# An antibody Fv against an ArsR family regulator

The starting design was an antibody Fv set against an ArsR family transcriptional regulator from Bacillales. Every structure here was modeled, and every binding outcome is a prediction from those models rather than a measurement.

Target sequence: MDNDIKQAIGIFKALGEENRMKITKILVTENNLCCTEISRELESIAGSTLSHHLKILTECGILSTYKDGTYKYYQVDHELLKRFAPFVLE

Starting design: VH: QVQLVQSGAEVKKPGASVKVSCKASGYNFLIYQMHWVRQAPGQGLEWMGETVPSTGYTTYNEKFKGKATMTRDTSTSTAYMELSSLRSEDTAVYYCTIRTAEKKALEYWGQGTLVTVSS VL: DIVMTQTPLSLSVTPGQPASISCRSSQSLVNRFGEIYLEWYLQKPGQSPKLLIYKVSNRASGVPDRFSGSGSGTGFTLKISRVEAEDVGVYYCFQYKERKGTFGGGTKLEIK

Predicted starting complex, target first:
Amino acid sequence: MDNDIKQAIGIFKALGEENRMKITKILVTENNLCCTEISRELESIAGSTLSHHLKILTECGILSTYKDGTYKYYQVDHELLKRFAPFVLE
Amino acid sequence: QVQLVQSGAEVKKPGASVKVSCKASGYNFLIYQMHWVRQAPGQGLEWMGETVPSTGYTTYNEKFKGKATMTRDTSTSTAYMELSSLRSEDTAVYYCTIRTAEKKALEYWGQGTLVTVSS
Amino acid sequence: DIVMTQTPLSLSVTPGQPASISCRSSQSLVNRFGEIYLEWYLQKPGQSPKLLIYKVSNRASGVPDRFSGSGSGTGFTLKISRVEAEDVGVYYCFQYKERKGTFGGGTKLEIK
Repeated sequence: MDNDIKQAIGIFKALGEENRMKITKILVTENNLCCTEISRELESIAGSTLSHHLKILTECGILSTYKDGTYKYYQVDHELLKRFAPFVLE
Repeated sequence: QVQLVQSGAEVKKPGASVKVSCKASGYNFLIYQMHWVRQAPGQGLEWMGETVPSTGYTTYNEKFKGKATMTRDTSTSTAYMELSSLRSEDTAVYYCTIRTAEKKALEYWGQGTLVTVSS
Repeated sequence: DIVMTQTPLSLSVTPGQPASISCRSSQSLVNRFGEIYLEWYLQKPGQSPKLLIYKVSNRASGVPDRFSGSGSGTGFTLKISRVEAEDVGVYYCFQYKERKGTFGGGTKLEIK
């Protein structure tokens, strides 16, 4: 109850920014993207700004990250989105 | 070294079900989407669907919705594909394969599992 | 659904001669990221499929440089500059757009 409300607040704050909403929707459409691939869709976003957004999305649990070879890849948590922000999955 | 090892051949009667397993090793099972591909005897390859192993989220080819159920067990690094209400036209080789993040392609394939449906 | 049409259905080639296989999609394969996920696979007799080409033109590891891929939009080509006996099998194109994949019908390559 309290934890669910705290988690929801974190998710709403994370998705309450235009670029973070776009990043999330990109990863719903195409999973396992690295920073370079994500930035191509966002056009004109600085690499340090993108890293900041990815950190926020990861810290609240919307994204998870892993290393594969040289690059770091991101996955979206579909079940978390289904629970808290189902409109993003459409 | 990446390996996908599938369960052995199955012979089933019409109306039964079958569950094919695909045991993954040599990589982090959670990171690549697991795909399933069908090949009926003498026919081409047919994409059935994919599963995101970390969440179990699955996307099916519409042709196989209601026929196939794709699941996984992350504790054993094993993907599963179950076929229900088997008919003779379900006789095929079923492959598991993973789409790697770097190539964005079906880079590693299981050896295939023959499912034969006959009365 | 995106339909992938391969031509020819079969190809009989004298060793050392070139071969060319076409794949055509029912709609553009350019995704929202500006990428094209178009791959070529070879299935040798009795074996699982093997990745040859990914993202239209990139050779997979261990694939000889006599294999090349090209194309854009809706039309794609796999070329083998000099066919060898080990190239026998069935070639498939595959598209993957918006988390849905489609194989072409396949092209059987034989040695004359």

Numbering runs sequentially along each chain. Binder residues carry VH or VL, and unprefixed residues belong to the target.

VH lay across the target's strands, with CDR-H1 at Y66, D68 and Q75, while CDR-H2 reached from Q75 to H78. CDR-H3 met N32, Y73 and E37. In VL, CDR-L1 faced the loop carrying E30 and the helix carrying R40 and E41.

## The VH loops along the strands and H78

Following VH A101P in CDR-H3, predicted binding to the target was essentially unaltered. Proline packed against N32 and Y73 just as alanine had, suggesting room for either compact side chain. The starting design remained the current lead.

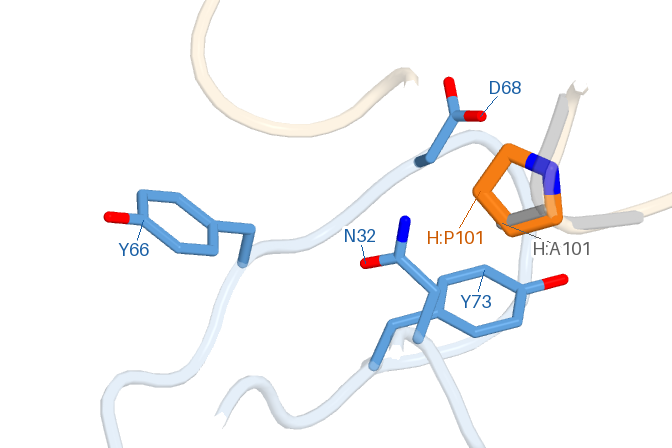
VH A101P beside N32, Y66, D68 and Y73, with the old side chain gray, the new one orange and target residues blue. Dashes in these pictures mark polar contacts in a single prediction; only those that persist from model to model count as bonds in the text.

Honestly, the VH V52L mutant looked like an improvement in predicted binding. Valine at this CDR-H2 position had only grazed N31, whereas the longer leucine packed on Q75. That extra reach probably outweighed the loss of a contact between VL R32 and T29. This mutant became the current lead.

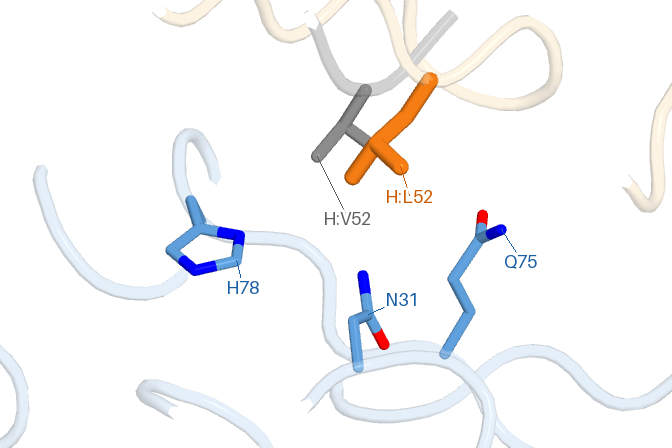
VH V52L with target N31, Q75 and H78.

With VH Y57R introduced into CDR-H2, predicted affinity fell sharply. Tyrosine had packed on H78, but arginine merely brushed V28, T29 and L89. The pose shifted, VH L52 left Q75, and acidic VH E102 approached acidic D68. A flexible, charged chain seemed a poor substitute for the ring, and the change was dropped.

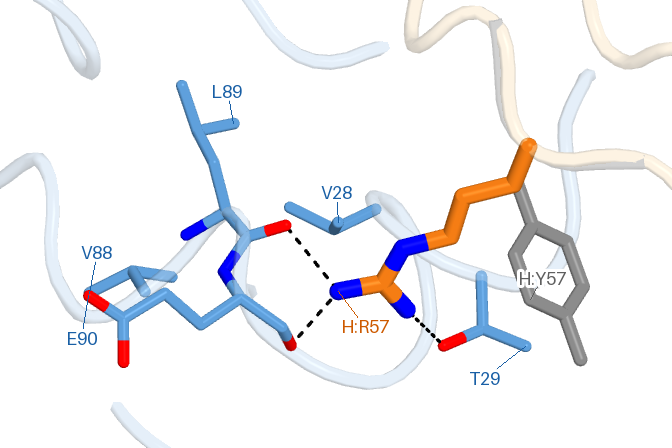
VH Y57R near V28, T29 and L89, with the old binder laid onto the new pose.

The predicted consequence of VH Y32N + VH Y57I was greatly weakened binding. The CDR-H1 tyrosine had packed on and hydrogen-bonded to D68, and the CDR-H2 tyrosine had rested on H78. Without them the model found no reliable placement, so neither new contacts nor individual blame could be assigned. The current lead stayed.

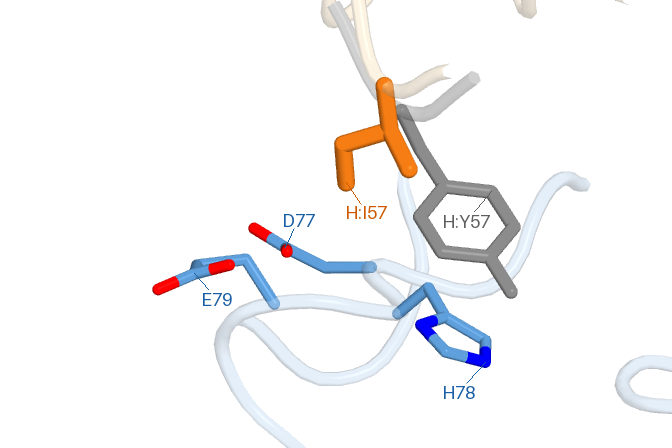
VH Y57I with target D77, H78 and E79.

If VH Y57L was made, binding was likely to be far poorer. Leucine made only glancing contact with V28 and H78, and it was not kept. Hydrophobicity alone apparently could not replace a broad aromatic face against the histidine.

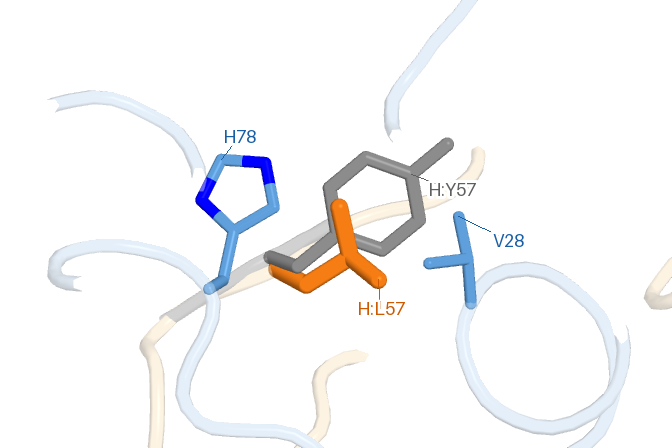
VH Y57L near V28 and H78, with the old binder laid onto the new pose.

## CDR-L1 at the charged patch, and CDR-H2

Following VH S54W + VL F33H, predicted binding was greatly reduced. In CDR-H2, tryptophan packed on S64 in place of serine's hydrogen bond to Q75, and VH L52 also lost Q75. In CDR-L1, histidine gave up phenylalanine's packing on I26 but touched E37 and hydrogen-bonded to E30. The disruption around Q75 was a plausible cause, though neither change was tested alone. Both were discarded.

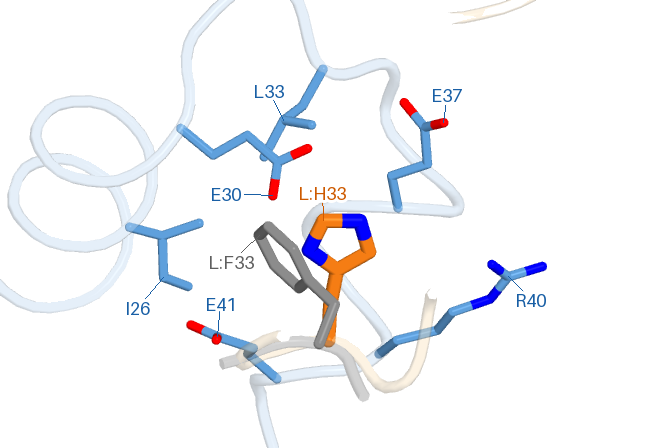
VL F33H among I26, E30, L33, E37, R40 and E41.

Honestly, the VL F33R + VL Y37H mutant looked like a step forward in the predictions. Arginine preserved phenylalanine's packing on I26, L33 and E41 and added a salt bridge to E30, despite lying near the like-charged R40. Histidine, also in CDR-L1, kept tyrosine's hydrogen bond to E30 without its packing. VL R32 and VL E98 picked up T29. A long, positive side chain plausibly suited these glutamates, but the credit belonged to the pair, which entered the current lead.

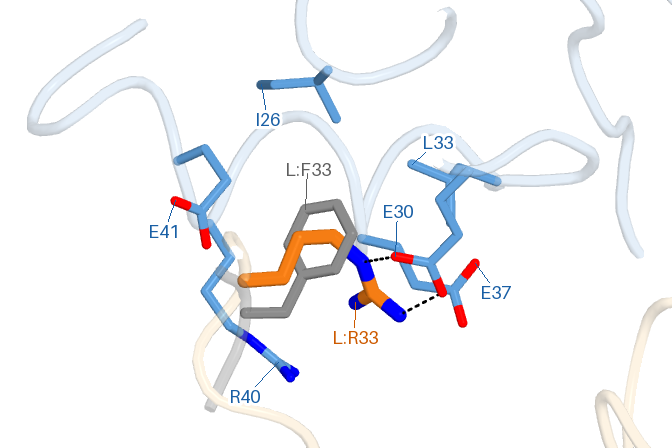
VL F33R among I26, E30, L33, E37, R40 and E41.

With VH S54Y + VL E35Y introduced, modeled affinity dropped steeply. Again a large ring at VH 54 met S64 and gave up the hydrogen bond to Q75. In CDR-L1, tyrosine traded glutamate's salt bridge with R40 for a hydrogen bond and packing. Either loss could have mattered, and neither change was retained.

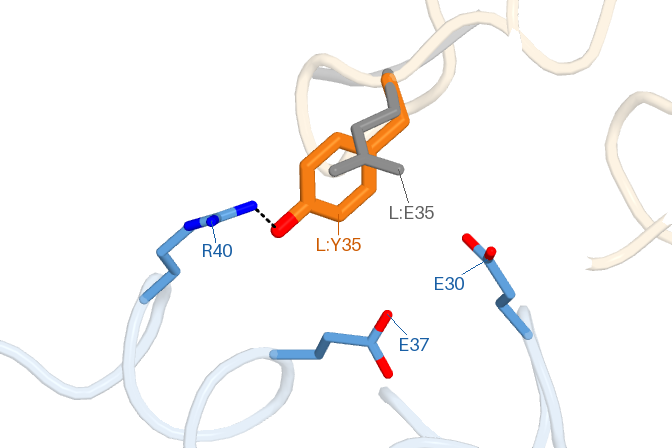
VL E35Y with target E30, E37 and R40.

## CDR-H2 near D77 and CDR-H3 near Y73

The expected consequence of VH T55I was much weaker binding. In the current lead, this CDR-H2 threonine scarcely touched D77. Isoleucine packed against it, while VH A101 lost N32 and VL N31 lost its hydrogen bond to E30. Pressing a nonpolar group against a carboxylate may have been costly. Threonine stayed.

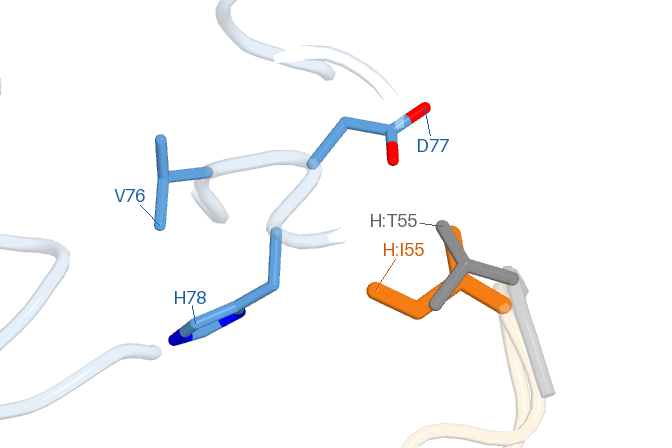
VH T55I with target V76, D77 and H78.

If VH E102R was made, binding was likely to be comparable. Both side chains only skimmed Y73, so this CDR-H3 position seemed too peripheral for a charge reversal to matter. The current lead was unchanged.

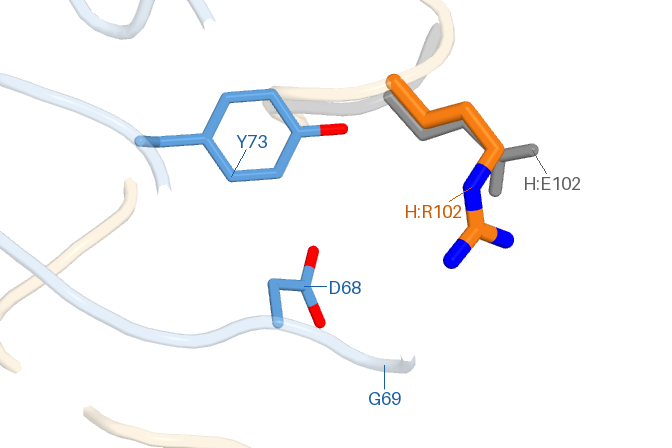
VH E102R near D68, G69 and Y73.

Following VH T55D, computed binding was about the same. Unlike threonine, aspartate packed on H78 and hydrogen-bonded to both its side chain and backbone. It also brought negative charge close to D77, and VL N31 lost its bond to E30. Gains and costs may have canceled, and the mutant was not adopted.

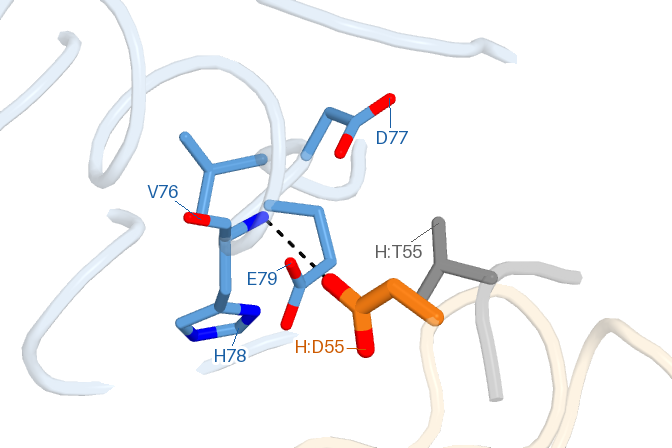
VH T55D with target V76, D77, H78 and E79.

## Around E30 and E37, and the H78 edge

Honestly, the VH K104H + VL R32K mutant looked like a wash in the predictions. The CDR-H3 lysine had formed a salt bridge with E37 and a hydrogen bond to the N32 backbone, whereas histidine offered a hydrogen bond to E37. In CDR-L1, arginine's packing on T29 gave way to faint lysine contacts with T29 and E41. The contacts did not explain why these losses cost so little. The current lead stood.

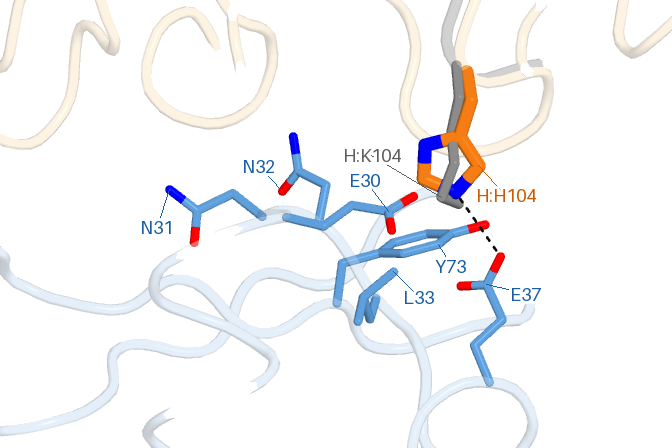
VH K104H near E30, N32, E37 and Y73.

With VH K104R + VL R33E introduced, predicted affinity fell a long way. The new CDR-H3 arginine paired with E30 instead of E37 and bonded to the backbone of N31 and N32. Glutamate at VL 33 lost the salt bridge to E30 and sat close to E41. Repulsion in this acidic patch was a likely cause, although the changes were not separated. Both were dropped.

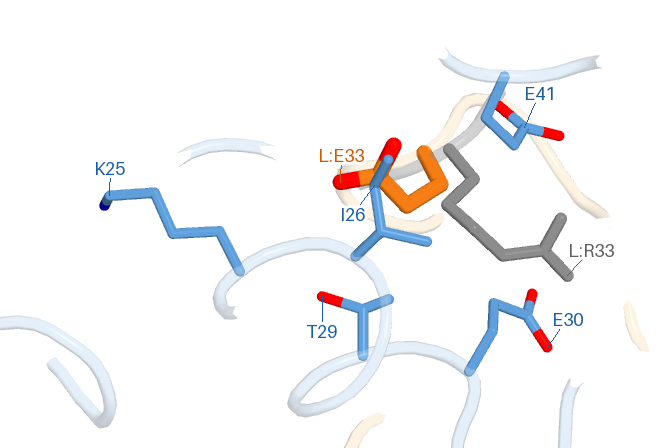
VL R33E near I26, T29, E30 and E41, with the old binder laid onto the new pose.

The predicted consequence of VH T55D + VL N31L was strengthened binding. Aspartate again reached past D77 to hydrogen-bond with H78. In CDR-L1, leucine gave up asparagine's hydrogen bond to E30 and hardly touched it. VL R32 moved from T29 to E41, and VL R33 from I26 and L33 toward E37 and R40. Since VH T55D alone had been neutral, the gain pointed to VL N31L, by itself or in concert with aspartate. Leucine's own contacts did not explain it, though it may have helped the loop settle. The pair joined the current lead.

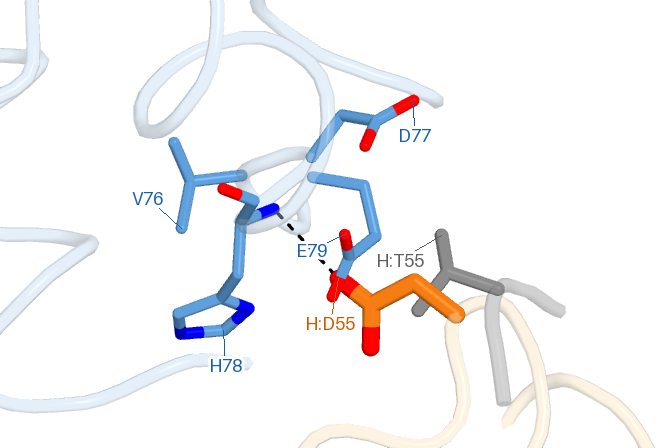
VH T55D with target V76, D77, H78 and E79.

If VH Y57I + VL E35S was made, binding was likely to be much poorer. Isoleucine still packed on H78 and also reached E79, but serine lost the salt bridge to R40 and held no lasting target contact. VL R99 in CDR-L3 also lost its hydrogen bonds to the L27 and V28 backbone. The damage could not be apportioned, and the mutant was set aside.

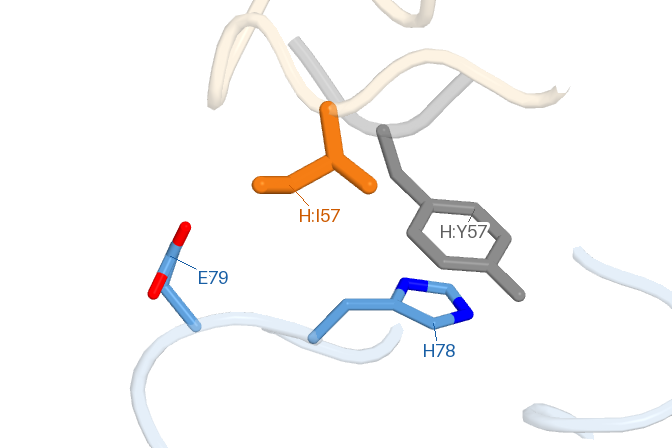
VH Y57I with target H78 and E79.

Following VH S54I + VH Y57I, predicted binding was severely reduced. These changes removed the hydroxyl that bonded to Q75 and the ring that lay on H78. No dependable pose emerged, so the isoleucines' contacts could not be read. The current lead held.

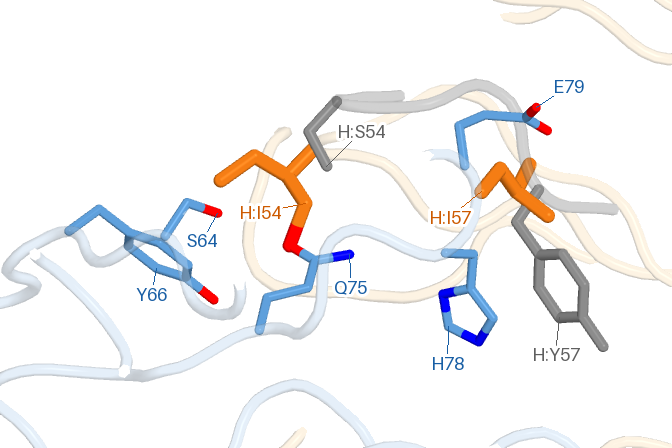
VH S54I + VH Y57I near S64, Y66, Q75, H78 and E79.

## The whole interface

The best design carried VH V52L + VH T55D + VL N31L + VL F33R + VL Y37H. It was predicted to bind far better than the starting design, with a confidently modeled interface.

Final design: VH: QVQLVQSGAEVKKPGASVKVSCKASGYNFLIYQMHWVRQAPGQGLEWMGETLPSDGYTTYNEKFKGKATMTRDTSTSTAYMELSSLRSEDTAVYYCTIRTAEKKALEYWGQGTLVTVSS VL: DIVMTQTPLSLSVTPGQPASISCRSSQSLVLRRGEIHLEWYLQKPGQSPKLLIYKVSNRASGVPDRFSGSGSGTGFTLKISRVEAEDVGVYYCFQYKERKGTFGGGTKLEIK

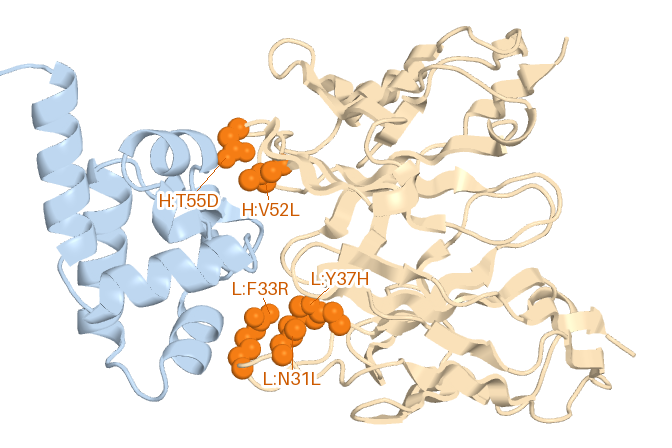
The final complex, with the target pale blue, the binder pale orange and side chains that differ from the start as orange spheres.

Along the strands, the predictions favored leucine at VH 52 and a small hydrogen-bonding serine at VH 54, both meeting Q75. VH L30, VH I31 and VH Y32 covered Y66 and D68. At H78, they favored tyrosine at VH 57, with polar threonine or aspartate at VH 55.

At the charged patch, they favored matched charges: arginine at VL 33 bridging E30 and E41, glutamate at VL 35 for R40, and lysine or possibly histidine at VH 104 for E37. Leucine at VL 31 and histidine at VL 37 accompanied gains without being prominent final contacts, while VL R99 held L27, V28 and H78. VH 101 and VH 102 tolerated the changes tried.

The clearest things to avoid, by these predictions, were losing the ring at VH 57 and placing isoleucine at VH 55. Bulk at VH 54, an acid at VL 33, and replacing VL E35 or VH Y32 also looked unfavorable, though each was seen only alongside another change.